# Learning an acylphosphatase surface, one antibody mutant at a time

Target, acylphosphatase from Eubacteriales: MIRKHLYVMGRVQGVGFRFFAQRQAAAFHLSGYVQNLDNGMVELEIQGEPEDIEKFLLAVSRGTTWIQPERIWQEDMPVTPESGFYRKG

Starting antibody Fv, VH and VL: VH: QVQLVQSGAEVKKPGASVKVSCKASGYTFTKNFTQWVRQAPGQGLEWMGEIDTRYGDTEYTENFKDRVTMTRDTSTSTVYMELSSLRSEDTAVYYCARPPTELDDPAFKMVWGQGTLVTVSS VL: DIQMTQSPSSLSASVGDRVTITCGASENIDDDLNWYQQKPGKAPKLLIYGADYLEDGVPSRFSGSGSGTDFTLTISSLQPEDFATYYCQNLYDDVITFGQGTKVEIK

This is the structural model for those sequences.
């Protein structure tokens, strides 16, 4: 069980990203949140097994027709008791 | 320079299949998804699905998932959409499209193919 | 699937008029909505993505607004080249859906 803090840059707001992130988190059994930031980035925290987090990161990096991530910044952070994956804001 | 060129019009009988091609030029083919949208005469737009041209992964709308197959050939920068078990209501213009990209990309604007009329009649 | 309902289905307007077109979603779709313009015999043209981001090269008389379930496309001063059919497109689902279209005709 690990937790990561992410910032995703690119065409990631207004393109279905938060729904996509929720779907991927559910599929990979991750908890955490996703949030649009005023500067155009999307912020996430994701928590779960390392291999499931890797699958999530791969899915995010691939995107969709409209979701076009250019760069993902990530940093490890402490785990916390949490269930579910929520949209913040 | 940046364009999607589709194959020519097709006339098919009910029950047949059609395979429409969409050749990309002027941009990095494997960097972007390609989507397919159709439009029956006098009707609105209907999204059919998309293909990740890098990895070949597809997503199809529920209405088409049992009859549509999208593929790509990275060596020719071409996407294919095949629709099987054709019915008269499949008569439509079929469009391929690539979404907008980054503003610093010379191919940043959304690109549509010219459309392919598929007519299904007995 | 999320249903997208445009209103009106058609309208008649004069050059110079302010035109508003609405798109309603059956569920909250945040701001994940595009607007397109289509002229007869042509492929659609993207006008707006993300509810209010104007595509490069689109005239500033076009604007989008809204979030959640209610969205609006506005043409502040209708021009002769703006007579077309307009579609919204939902991006907040596994399956992307279009509204049924709004035809803007010359009065």
């Amino acid at each position: 069980m690990i937790r990561k803090h992410l910032y995703v840059m690119g065409r990631v707001q207004g393109v279905g990203f938060r729904f996509f992130a929720q779907r991927q988190a559910a599929a990979f059994h991750l908890s955490g949140y996703v949030q649009n930031l005023d500067n155009g980035m999307v912020e996430l925290e994701i928590q779960g097994e390392p291999e499931d987090i890797e699958k999530f990161l791969l899915a995010v990096s691939r995107g969709t027709t409209w979701i076009q991530p250019e760069r993902i910044w990530q940093e490890d952070m402490p785990v916390t008791p949490e269930s579910g994956f929520y949209r913040k804001g | 320079q940046v364009q999607l060129v589709q194959s020519g019009a097709e006339v098919k009988k009910p029950g047949a299949s059609v395979k429409v091609s969409c050749k990309a030029s002027g941009y990095t083919f494997t960097k972007n998804f390609t989507q397919w949208v159709r439009q029956a005469p006098g009707q609105g737009l209907e999204w059919m699905g998309e293909i990740d041209t890098r990895y070949g992964d597809t997503e199809y709308t529920e209405n088409f998932k049992d009859r549509v197959t999208m593929t790509r050939d990275t060596s020719t920068s071409t996407v294919y959409m095949e629709l099987s078990s054709l019915r008269s209501e499949d008569t439509a213009v079929y469009y391929c499209a690539r979404p907008p990209t980054e503003l610093d990309d010379p191919a940043f604007k959304m690109v549509w193919g010219q459309g392919t009329l598929v007519t299904v009649s007995s | 699937d999320i249903q997208m309902t445009q209103s009106p289905s058609s309208l008649s307007a004069s050059v110079g008029d302010r035109v508003t077109i609405t798109c309603g979603a059956s569920e909250n779709i945040d701001d994940d909505l595009n607007w397109y313009q289509q002229k007869p015999g042509k492929a659609p043209k993207l006008l707006i993505y993300g509810a209010d981001y104007l595509e490069d090269g689109v005239p500033s008389r076009f604007s989008g607004s809204g979030s959640g379930t209610d969205f609006t496309l506005t043409i502040s001063s209708l021009q002769p080249e703006d007579f077309a059919t307009y579609y919204c497109q939902n991006l907040y689902d596994d399956v992307i859906t279009f509204g049924q279209g709004t035809k803007v005709e010359i009065k």

Residues are numbered sequentially along each chain shown, so antibody positions may differ from standard schemes. Acylphosphatases are small enzymes that hydrolyse acyl phosphates. The verdicts here rest on how predicted structures score at the interface; nothing was measured, and real binding is unknown.

The target site combines positive charge, exposed aromatic surface and accessible backbone. Its arginines are R11, R18, R23, R62 and R87. W66 and F19 offer broad hydrophobic faces, the loop from Q13 to G16 presents backbone, and G63 to T65 form a second loop. On the strands, E70 supplies a negative charge near Q68.

In the starting model, VH covers the G63–W66 loop and R62, using F33 and E50 along with CDR-H3. VL reaches the Q13–G16 loop, F19 and the other arginines, with aspartates in CDR-L1 and CDR-L3 facing R18, R87 and R23. Both chains meet at W66.

Each mutant below is built on the incumbent, the best design so far. A mutant that is predicted to improve on it takes its place.

## 1. VL D30Q, L33F and G50Y

All three mutations are in VL. In CDR-L1, D30 forms salt bridges with target R18 and R87, while L33 only grazes G14. In CDR-L2, G50 shares a backbone-to-backbone hydrogen bond with G14.

The predicted effect is strongly negative, so the starting design remains the incumbent. The model does not place the mutant's interface confidently, and no new contacts can be read from it. Glutamine has no charge to offer the two arginines, which may contribute, but the three changes cannot be separated.

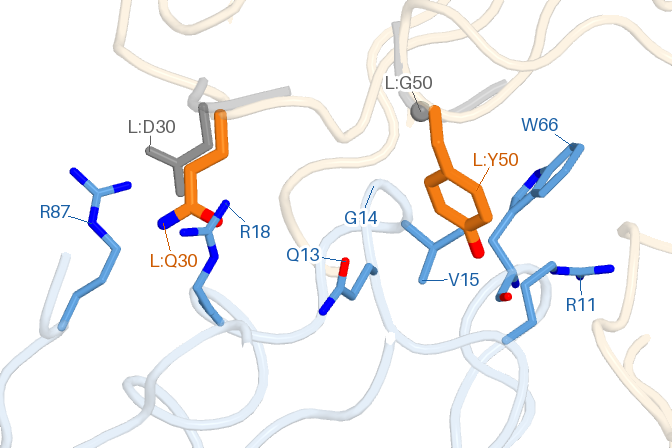
VL D30Q and G50Y laid onto the incumbent's pose, with old side chains gray, new ones orange, and target residues including R18, R87 and G14 blue. The close-ups each come from a single predicted structure, whose polar contacts are dashed; the text goes by what most predictions agree on, which may be fewer bonds.

## 2. VL N34D, Y49D and I96T

N34 in CDR-L1 and Y49 in the framework both pack against target W66, and Y49 also touches R11. I96, in CDR-L3, has no steady contact with the target.

Here too the predicted effect is strongly negative, and the incumbent stays. The complex has no dependable modelled arrangement. A plausible reason is that two aspartates put charge where the binder had been covering an aromatic ring, though I96T could also play a part.

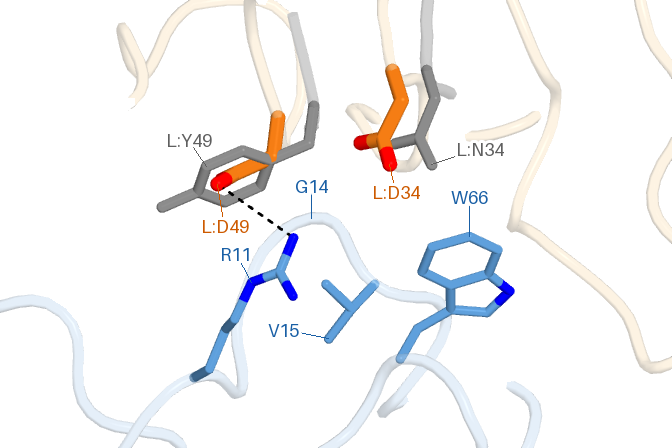
VL N34D and Y49D beside target residues R11, G14, V15 and W66.

## 3. VH P99K and T101Y, with VL D32L

Two mutations fall in CDR-H3, where P99 packs on target T65 and T101 lies at the edge of R11 and Q68. The third is in CDR-L1: D32 lies along G14, V15 and G16, and its side chain hydrogen-bonds to the backbone of V15 and G16.

This mutant falls far behind the incumbent, a strongly negative predicted effect, and is not carried forward. Its binding pose is too uncertain to interpret. Leucine cannot make the hydrogen bonds that D32 makes, which is one likely cost among three simultaneous changes.

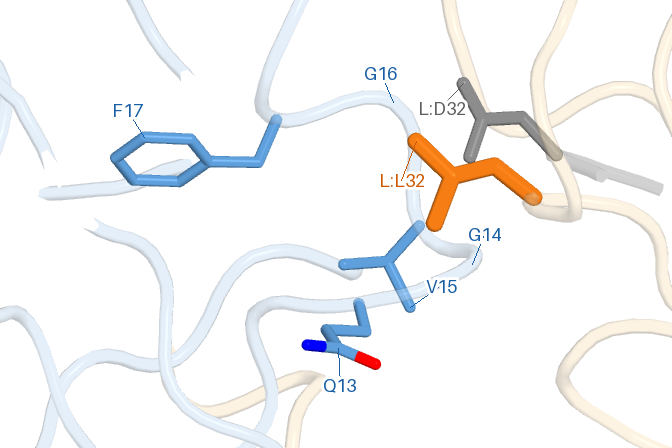
VL D32L laid onto the incumbent's pose, near the target loop containing G14, V15 and G16.

## 4. VH F33V, D52N and E102Y

F33 in CDR-H1 packs across target G63, T64 and T65. D52 in CDR-H2 sits at the margin of R62. E102 in CDR-H3 lies against E70, a residue of the same charge.

The incumbent keeps its place, because the predicted effect is strongly negative. No trustworthy set of new contacts emerges. Valine is smaller than phenylalanine and lacks its ring, so weaker cover of the threonine loop is a reasonable suspicion. The mutant does not test that change alone.

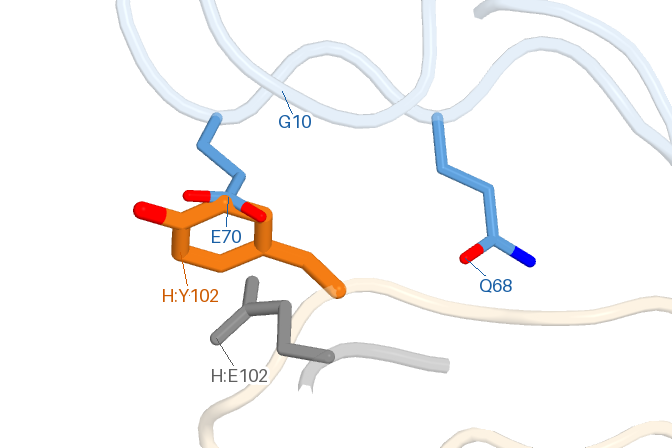
VH E102Y laid onto the incumbent's pose, with target residues G10, Q68 and E70.

## 5. VH Y55I, with VL L91H and D94Q

Y55 in CDR-H2 packs on target R62. In CDR-L3, L91 packs on V15 and W66, while D94 touches F19 and forms a salt bridge with R23.

Once more the predicted effect is strongly negative and the incumbent is unchanged. The modelled interface is not settled enough to show what replaces the old contacts. Histidine is more polar than leucine, and glutamine gives up the charge that pairs with R23; either could hurt, but the combination hides their separate effects.

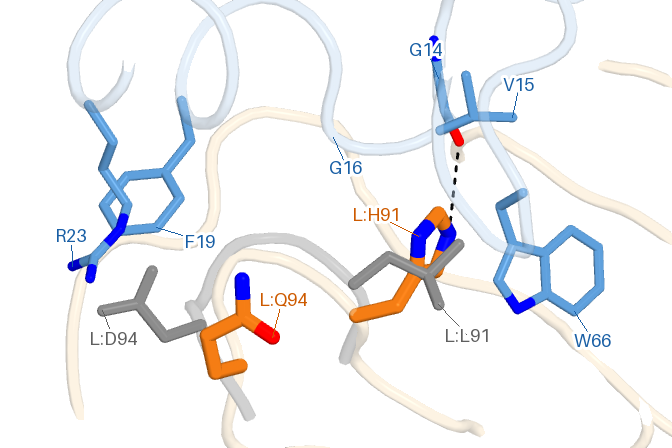
VL L91H and D94Q near target residues V15, W66, F19 and R23.

## 6. VL L33I

This is a single mutation in CDR-L1. L33 makes only marginal contact with target G14, so the position tests a residue at the fringe of the interface.

The predicted effect is neutral: the mutant and the incumbent come out about level, and the incumbent is retained. I33 has the same marginal contact with G14. Leucine and isoleucine are both hydrophobic and close in size, which fits the lack of change.

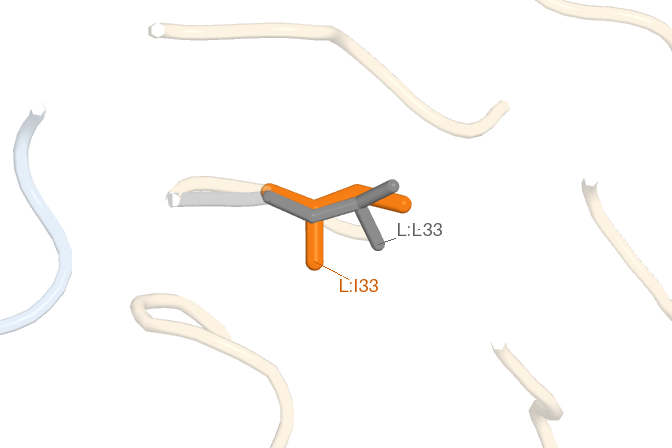
VL L33I, with no target residue close enough to be drawn.

## 7. VH D57W and T101H, with VL D94E

D57 in CDR-H2 forms a salt bridge with target R62. T101 in CDR-H3 skirts R11 and Q68. D94 in CDR-L3 pairs with R23 and also packs on F19.

The predicted effect is negative, and the incumbent carries on. The model gives no reliable view of the new interface. D94E preserves the negative charge, so charge loss at that position cannot be the explanation. Tryptophan and histidine are both bulkier than the residues they replace, which may matter, but the mutant leaves the cause open.

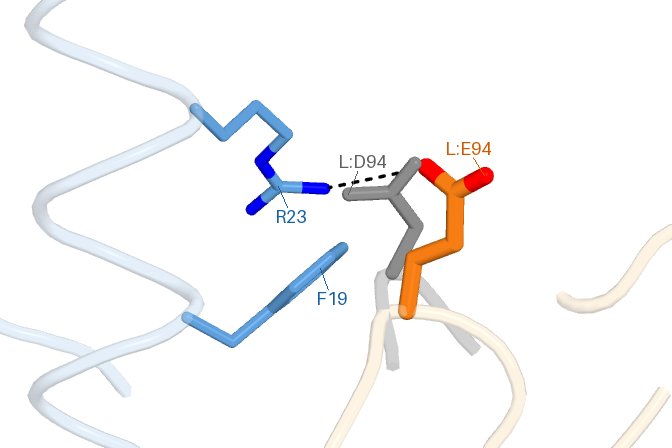
VL D94E beside target residues F19 and R23.

## 8. VH D57T and E102L, with VL L91V

The starting design is still the incumbent. Its D57 forms a salt bridge with target R62, its E102 lies near the like-charged E70, and its L91 packs on V15 and W66.

Now the predicted effect is positive, and this mutant becomes the new incumbent. T57 has no steady target contact, so the D57 salt bridge is gone. L102 packs on G10 and E70, and V91 keeps the contacts with V15 and W66. Removing a negative charge from beside E70 probably helps, although the gain belongs to the three mutations together.

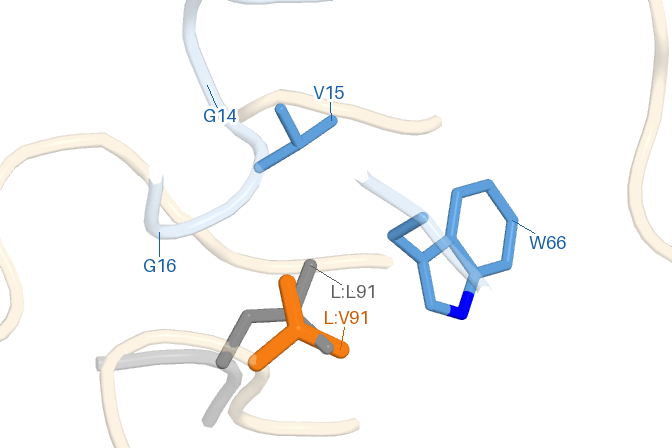
VL L91V near target residues G14, V15, G16 and W66.

## 9. VH N32F, with VL D31E and G50S

In the new incumbent, N32 in CDR-H1 lies at the edge of target Q68. D31 in CDR-L1 comes only marginally close to G14 and R18, and G50 in CDR-L2 just reaches G14.

The predicted effect is positive again, and the incumbent changes hands. F32 and E31 keep the slight contacts of their predecessors. S50 does more: it packs on G14, and its side chain hydrogen-bonds to the backbone of Q13 and G14. Serine's polar side chain, absent in glycine, likely contributes.

There are shifts elsewhere too. VH T30 gains a backbone hydrogen bond to R62 and VH D52 a salt bridge with it, while VH R54 now sits near that like-charged arginine. VL D32 loses its packing on G16, and VL Y49 its packing on W66. No single mutation can claim the result.

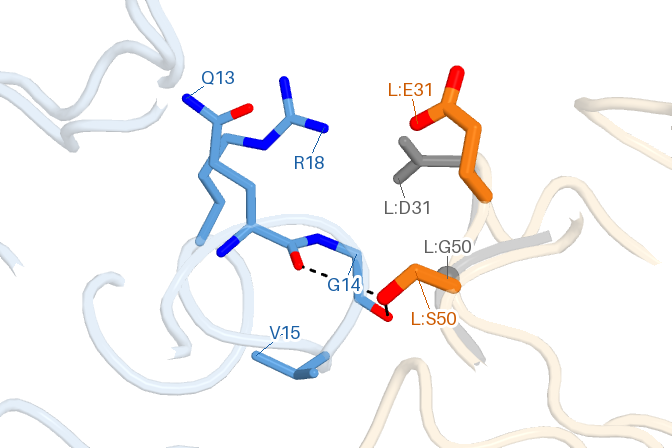
VL D31E and G50S near target residues Q13, G14, V15 and R18.

## 10. VH P99E

This mutation stands alone. P99, in CDR-H3, packs on target T65, next to the backbone contacts made by P100.

A strongly negative predicted effect leaves the incumbent in place. The mutant has no confidently modelled interface, so its lost contacts cannot be listed. Glutamate is larger than proline and adds charge; either property could disturb this closely packed spot.

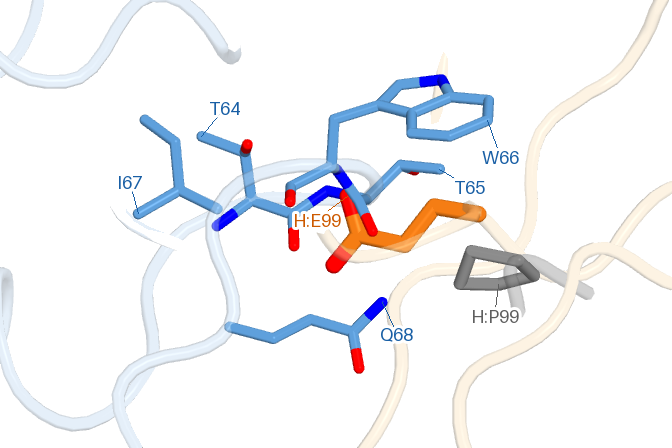
VH P99E laid onto the incumbent's pose, with target residues T64, T65, W66, I67 and Q68.

## 11. VH P99L

The same proline is replaced with a hydrophobic residue, again on its own. The starting point is unchanged: P99 packs on target T65.

The predicted effect is strongly negative, and the incumbent survives. L99 still packs on T65 and even reaches W66. VL D30 also gains packing on R18, and VL Y92 on R87. Meanwhile, VH P100 and VL L46 lose their packing on W66, and VL D32 loses V15. Since leucine is uncharged, added charge cannot be a general explanation at this position; extra bulk that displaces the neighbours is more likely.

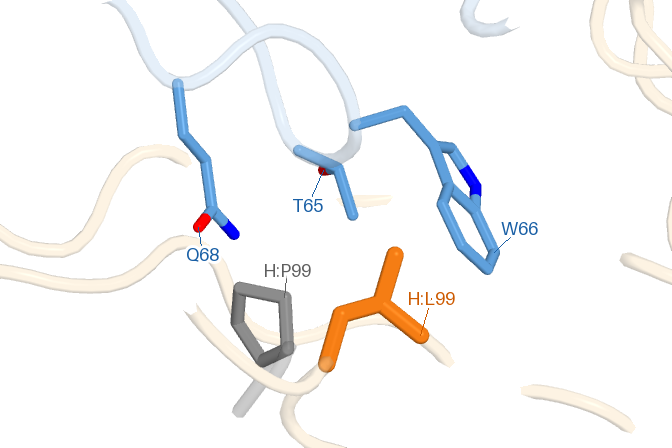
VH P99L near target residues T65, W66 and Q68.

## 12. VL D93L

D93, in CDR-L3, packs on target F19. Leucine replaces its charged side chain with a hydrophobic one beside an aromatic residue.

Even so, the predicted effect is negative, and the incumbent is kept. L93 still packs on F19, with no other contact change to account for the decline. The contacts do not explain this result. It does show that adding a hydrophobic residue beside an exposed aromatic is not a dependable improvement.

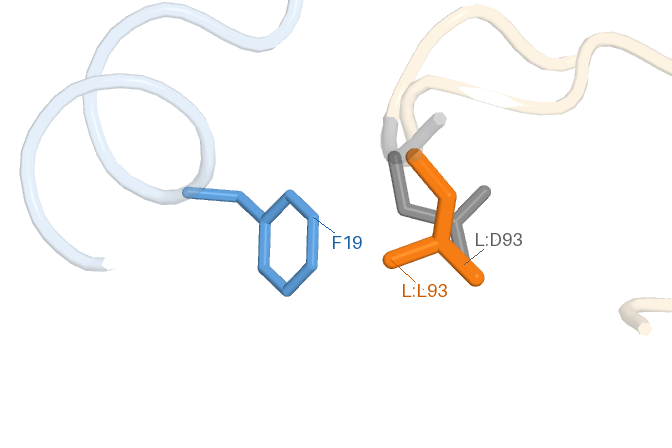
VL D93L beside target residue F19.

## 13. VH T101G

In the incumbent, T101 in CDR-H3 makes a backbone hydrogen bond to target R11. The mutation removes the threonine side chain but leaves a backbone that could still make this bond.

The predicted effect is positive, and the T101G mutant becomes the incumbent. G101 keeps the hydrogen bond to R11. Nearby, VH L102 gains packing on E70 and VL Y49 regains W66. The threonine side chain appears dispensable, and its absence may let the neighbours settle better.

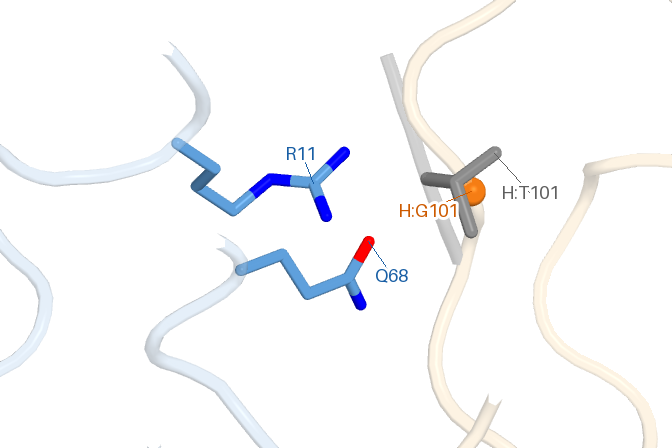
VH T101G near target residues R11 and Q68.

## 14. VH F33I

F33, in CDR-H1, packs on target G63, T64 and T65. This mutation alone exchanges its aromatic ring for a smaller aliphatic side chain.

The outcome is a strongly negative predicted effect, with the incumbent retained. I33 holds on to T64 and T65 but loses G63. The change extends to R62, where VH T30 loses its backbone hydrogen bond and VH R54 its packing. The smaller side chain probably covers too little of the loop.

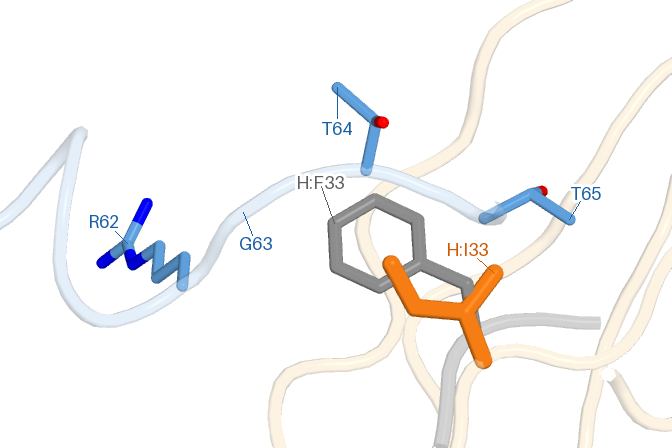
VH F33I near target residues R62, G63, T64 and T65.

## 15. VH E50W and Y55D, with VL V91S

E50 in CDR-H2 hydrogen-bonds to both the side chain and the backbone of target T65. Y55, in the same loop, packs on R62. V91 in CDR-L3 packs on V15 and W66.

The mutant does not displace the incumbent; its predicted effect is strongly negative. Several contacts are new: D55 forms a salt bridge with R62, and S91 hydrogen-bonds to the backbone of G14 and G16 while still touching W66. W50, however, barely meets T65. Tryptophan cannot replace a carboxylate's hydrogen bonds to both parts of T65, a likely loss, though one that comes bundled with two other mutations.

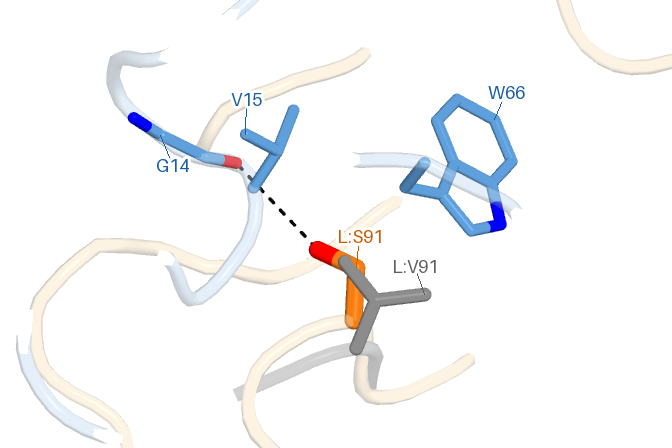
VL V91S near target residues G14, V15 and W66.

## 16. VH L102F, with VL D93E and D94K

L102 in CDR-H3 packs on target G10, R11 and E70. In CDR-L3, D93 packs on F19, while D94 forms a salt bridge with R23.

The predicted effect is negative, so the incumbent remains. F102 keeps all of the leucine's contacts and adds M9, and E93 still packs on F19. K94 has no steady contact. Lysine carries the same charge as R23, so the lost salt bridge is a likely part of the cost. VH D52 also loses its salt bridge with R62, and the combined mutant cannot apportion the blame.

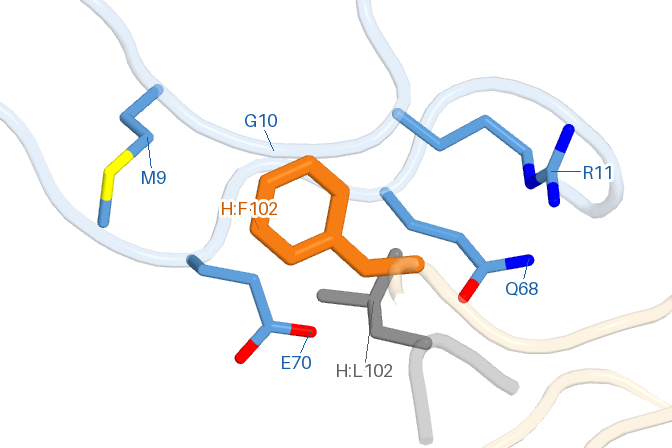
VH L102F near target residues M9, G10, R11, Q68 and E70.

## 17. VH P99R

P99 is mutated alone once more. In the incumbent it still packs on target T65, beside the CDR-H3 backbone that bonds to R11.

The predicted effect is strongly negative, and the incumbent holds. R99 makes plenty of contacts: it hydrogen-bonds to the backbone of T64 and I67 and packs on T65 and Q68. In exchange, VH P100 and G101 lose their backbone hydrogen bonds to R11, and VH L102 loses G10. The larger side chain seems to gain its contacts at its neighbours' expense.

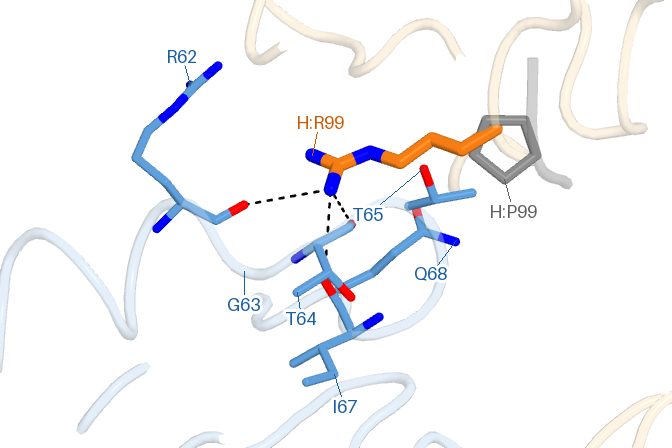
VH P99R near target residues T64, T65, I67 and Q68.

## 18. VH P100W, with VL D30I and N34M

P100 in CDR-H3 makes backbone hydrogen bonds to target R11 and Q68 and packs on W66. In CDR-L1, D30 forms salt bridges with R18 and R87, and N34 packs on W66.

The incumbent is not replaced: the predicted effect is strongly negative. The model offers no secure pose to inspect. Isoleucine cannot pair with two arginines as aspartate does, so lost charge is one plausible contributor. The three mutations remain inseparable.

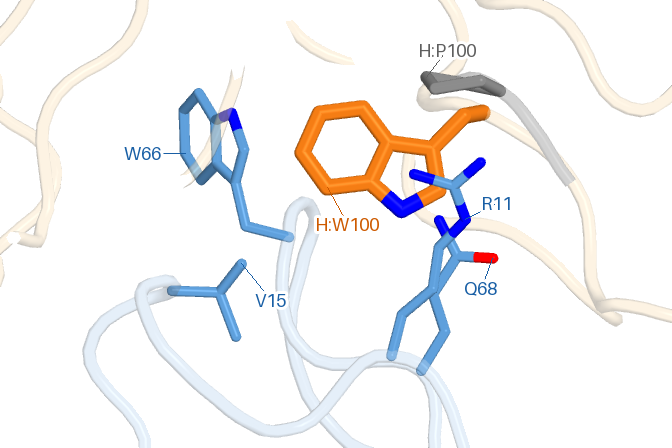
VH P100W near target residues R11, V15, W66 and Q68.

## The final design

The best design is the T101G mutant. Relative to the start, it carries N32F, D57T, T101G and E102L in VH, and D31E, G50S and L91V in VL. Its overall predicted improvement is large, and its modelled interface is confident.

Final antibody Fv, VH and VL: VH: QVQLVQSGAEVKKPGASVKVSCKASGYTFTKFFTQWVRQAPGQGLEWMGEIDTRYGTTEYTENFKDRVTMTRDTSTSTVYMELSSLRSEDTAVYYCARPPGLLDDPAFKMVWGQGTLVTVSS VL: DIQMTQSPSSLSASVGDRVTITCGASENIDEDLNWYQQKPGKAPKLLIYSADYLEDGVPSRFSGSGSGTDFTLTISSLQPEDFATYYCQNVYDDVITFGQGTKVEIK

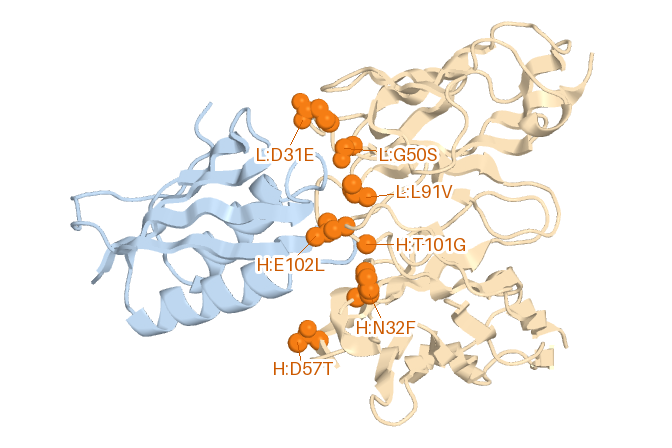
The whole final complex, with the target pale blue, the binder pale orange, and side chains that differ from the start shown as orange spheres.

## What this target asks of a binder

The predictions favor a compact CDR-H3 over the strand and W66. P99 is the clearest case: lysine came with other mutations, but glutamate, leucine and arginine each fail alone. New contacts do not make up for the loss of proline. At position 101, glycine is favored, since the useful bond to R11 comes from the backbone; tyrosine and histidine appear only in losing combinations. At 102, leucine suits the surface near G10 and E70, and a negative charge there looks undesirable, though no mutant isolates this.

On the G63–T65 loop, the predictions favor a large aromatic at VH 33. Isoleucine alone is much worse, and valine fails in company. An acidic, hydrogen-bonding residue at VH 50 looks valuable for T65, with the caution that its only replacement was tested alongside others. Around R62, D57 is dispensable in a winning combination, while D52 can supply a salt bridge instead.

For VL, the model supports keeping acidic residues at 30 and 94 to face R18, R87 and R23. Every replacement there was part of a losing group, including the charge-preserving D94E, so the exact shape may matter as well as the charge. D32 looks useful for its hydrogen bonds to the V15–G16 backbone, and D93 is better left alone, for reasons the contacts do not reveal. A small polar serine at 50 fits the Q13–G14 backbone, and a modest hydrophobic residue at 91 fits V15 and W66; both arrived in winning groups.

The broad advice is to match the arginines with acids, cover W66 without crowding it, and protect the backbone hydrogen bonds. What the predictions disfavor most clearly is extra bulk at P99 and a smaller side chain at F33. A new contact is worth having only if the neighbouring ones survive it.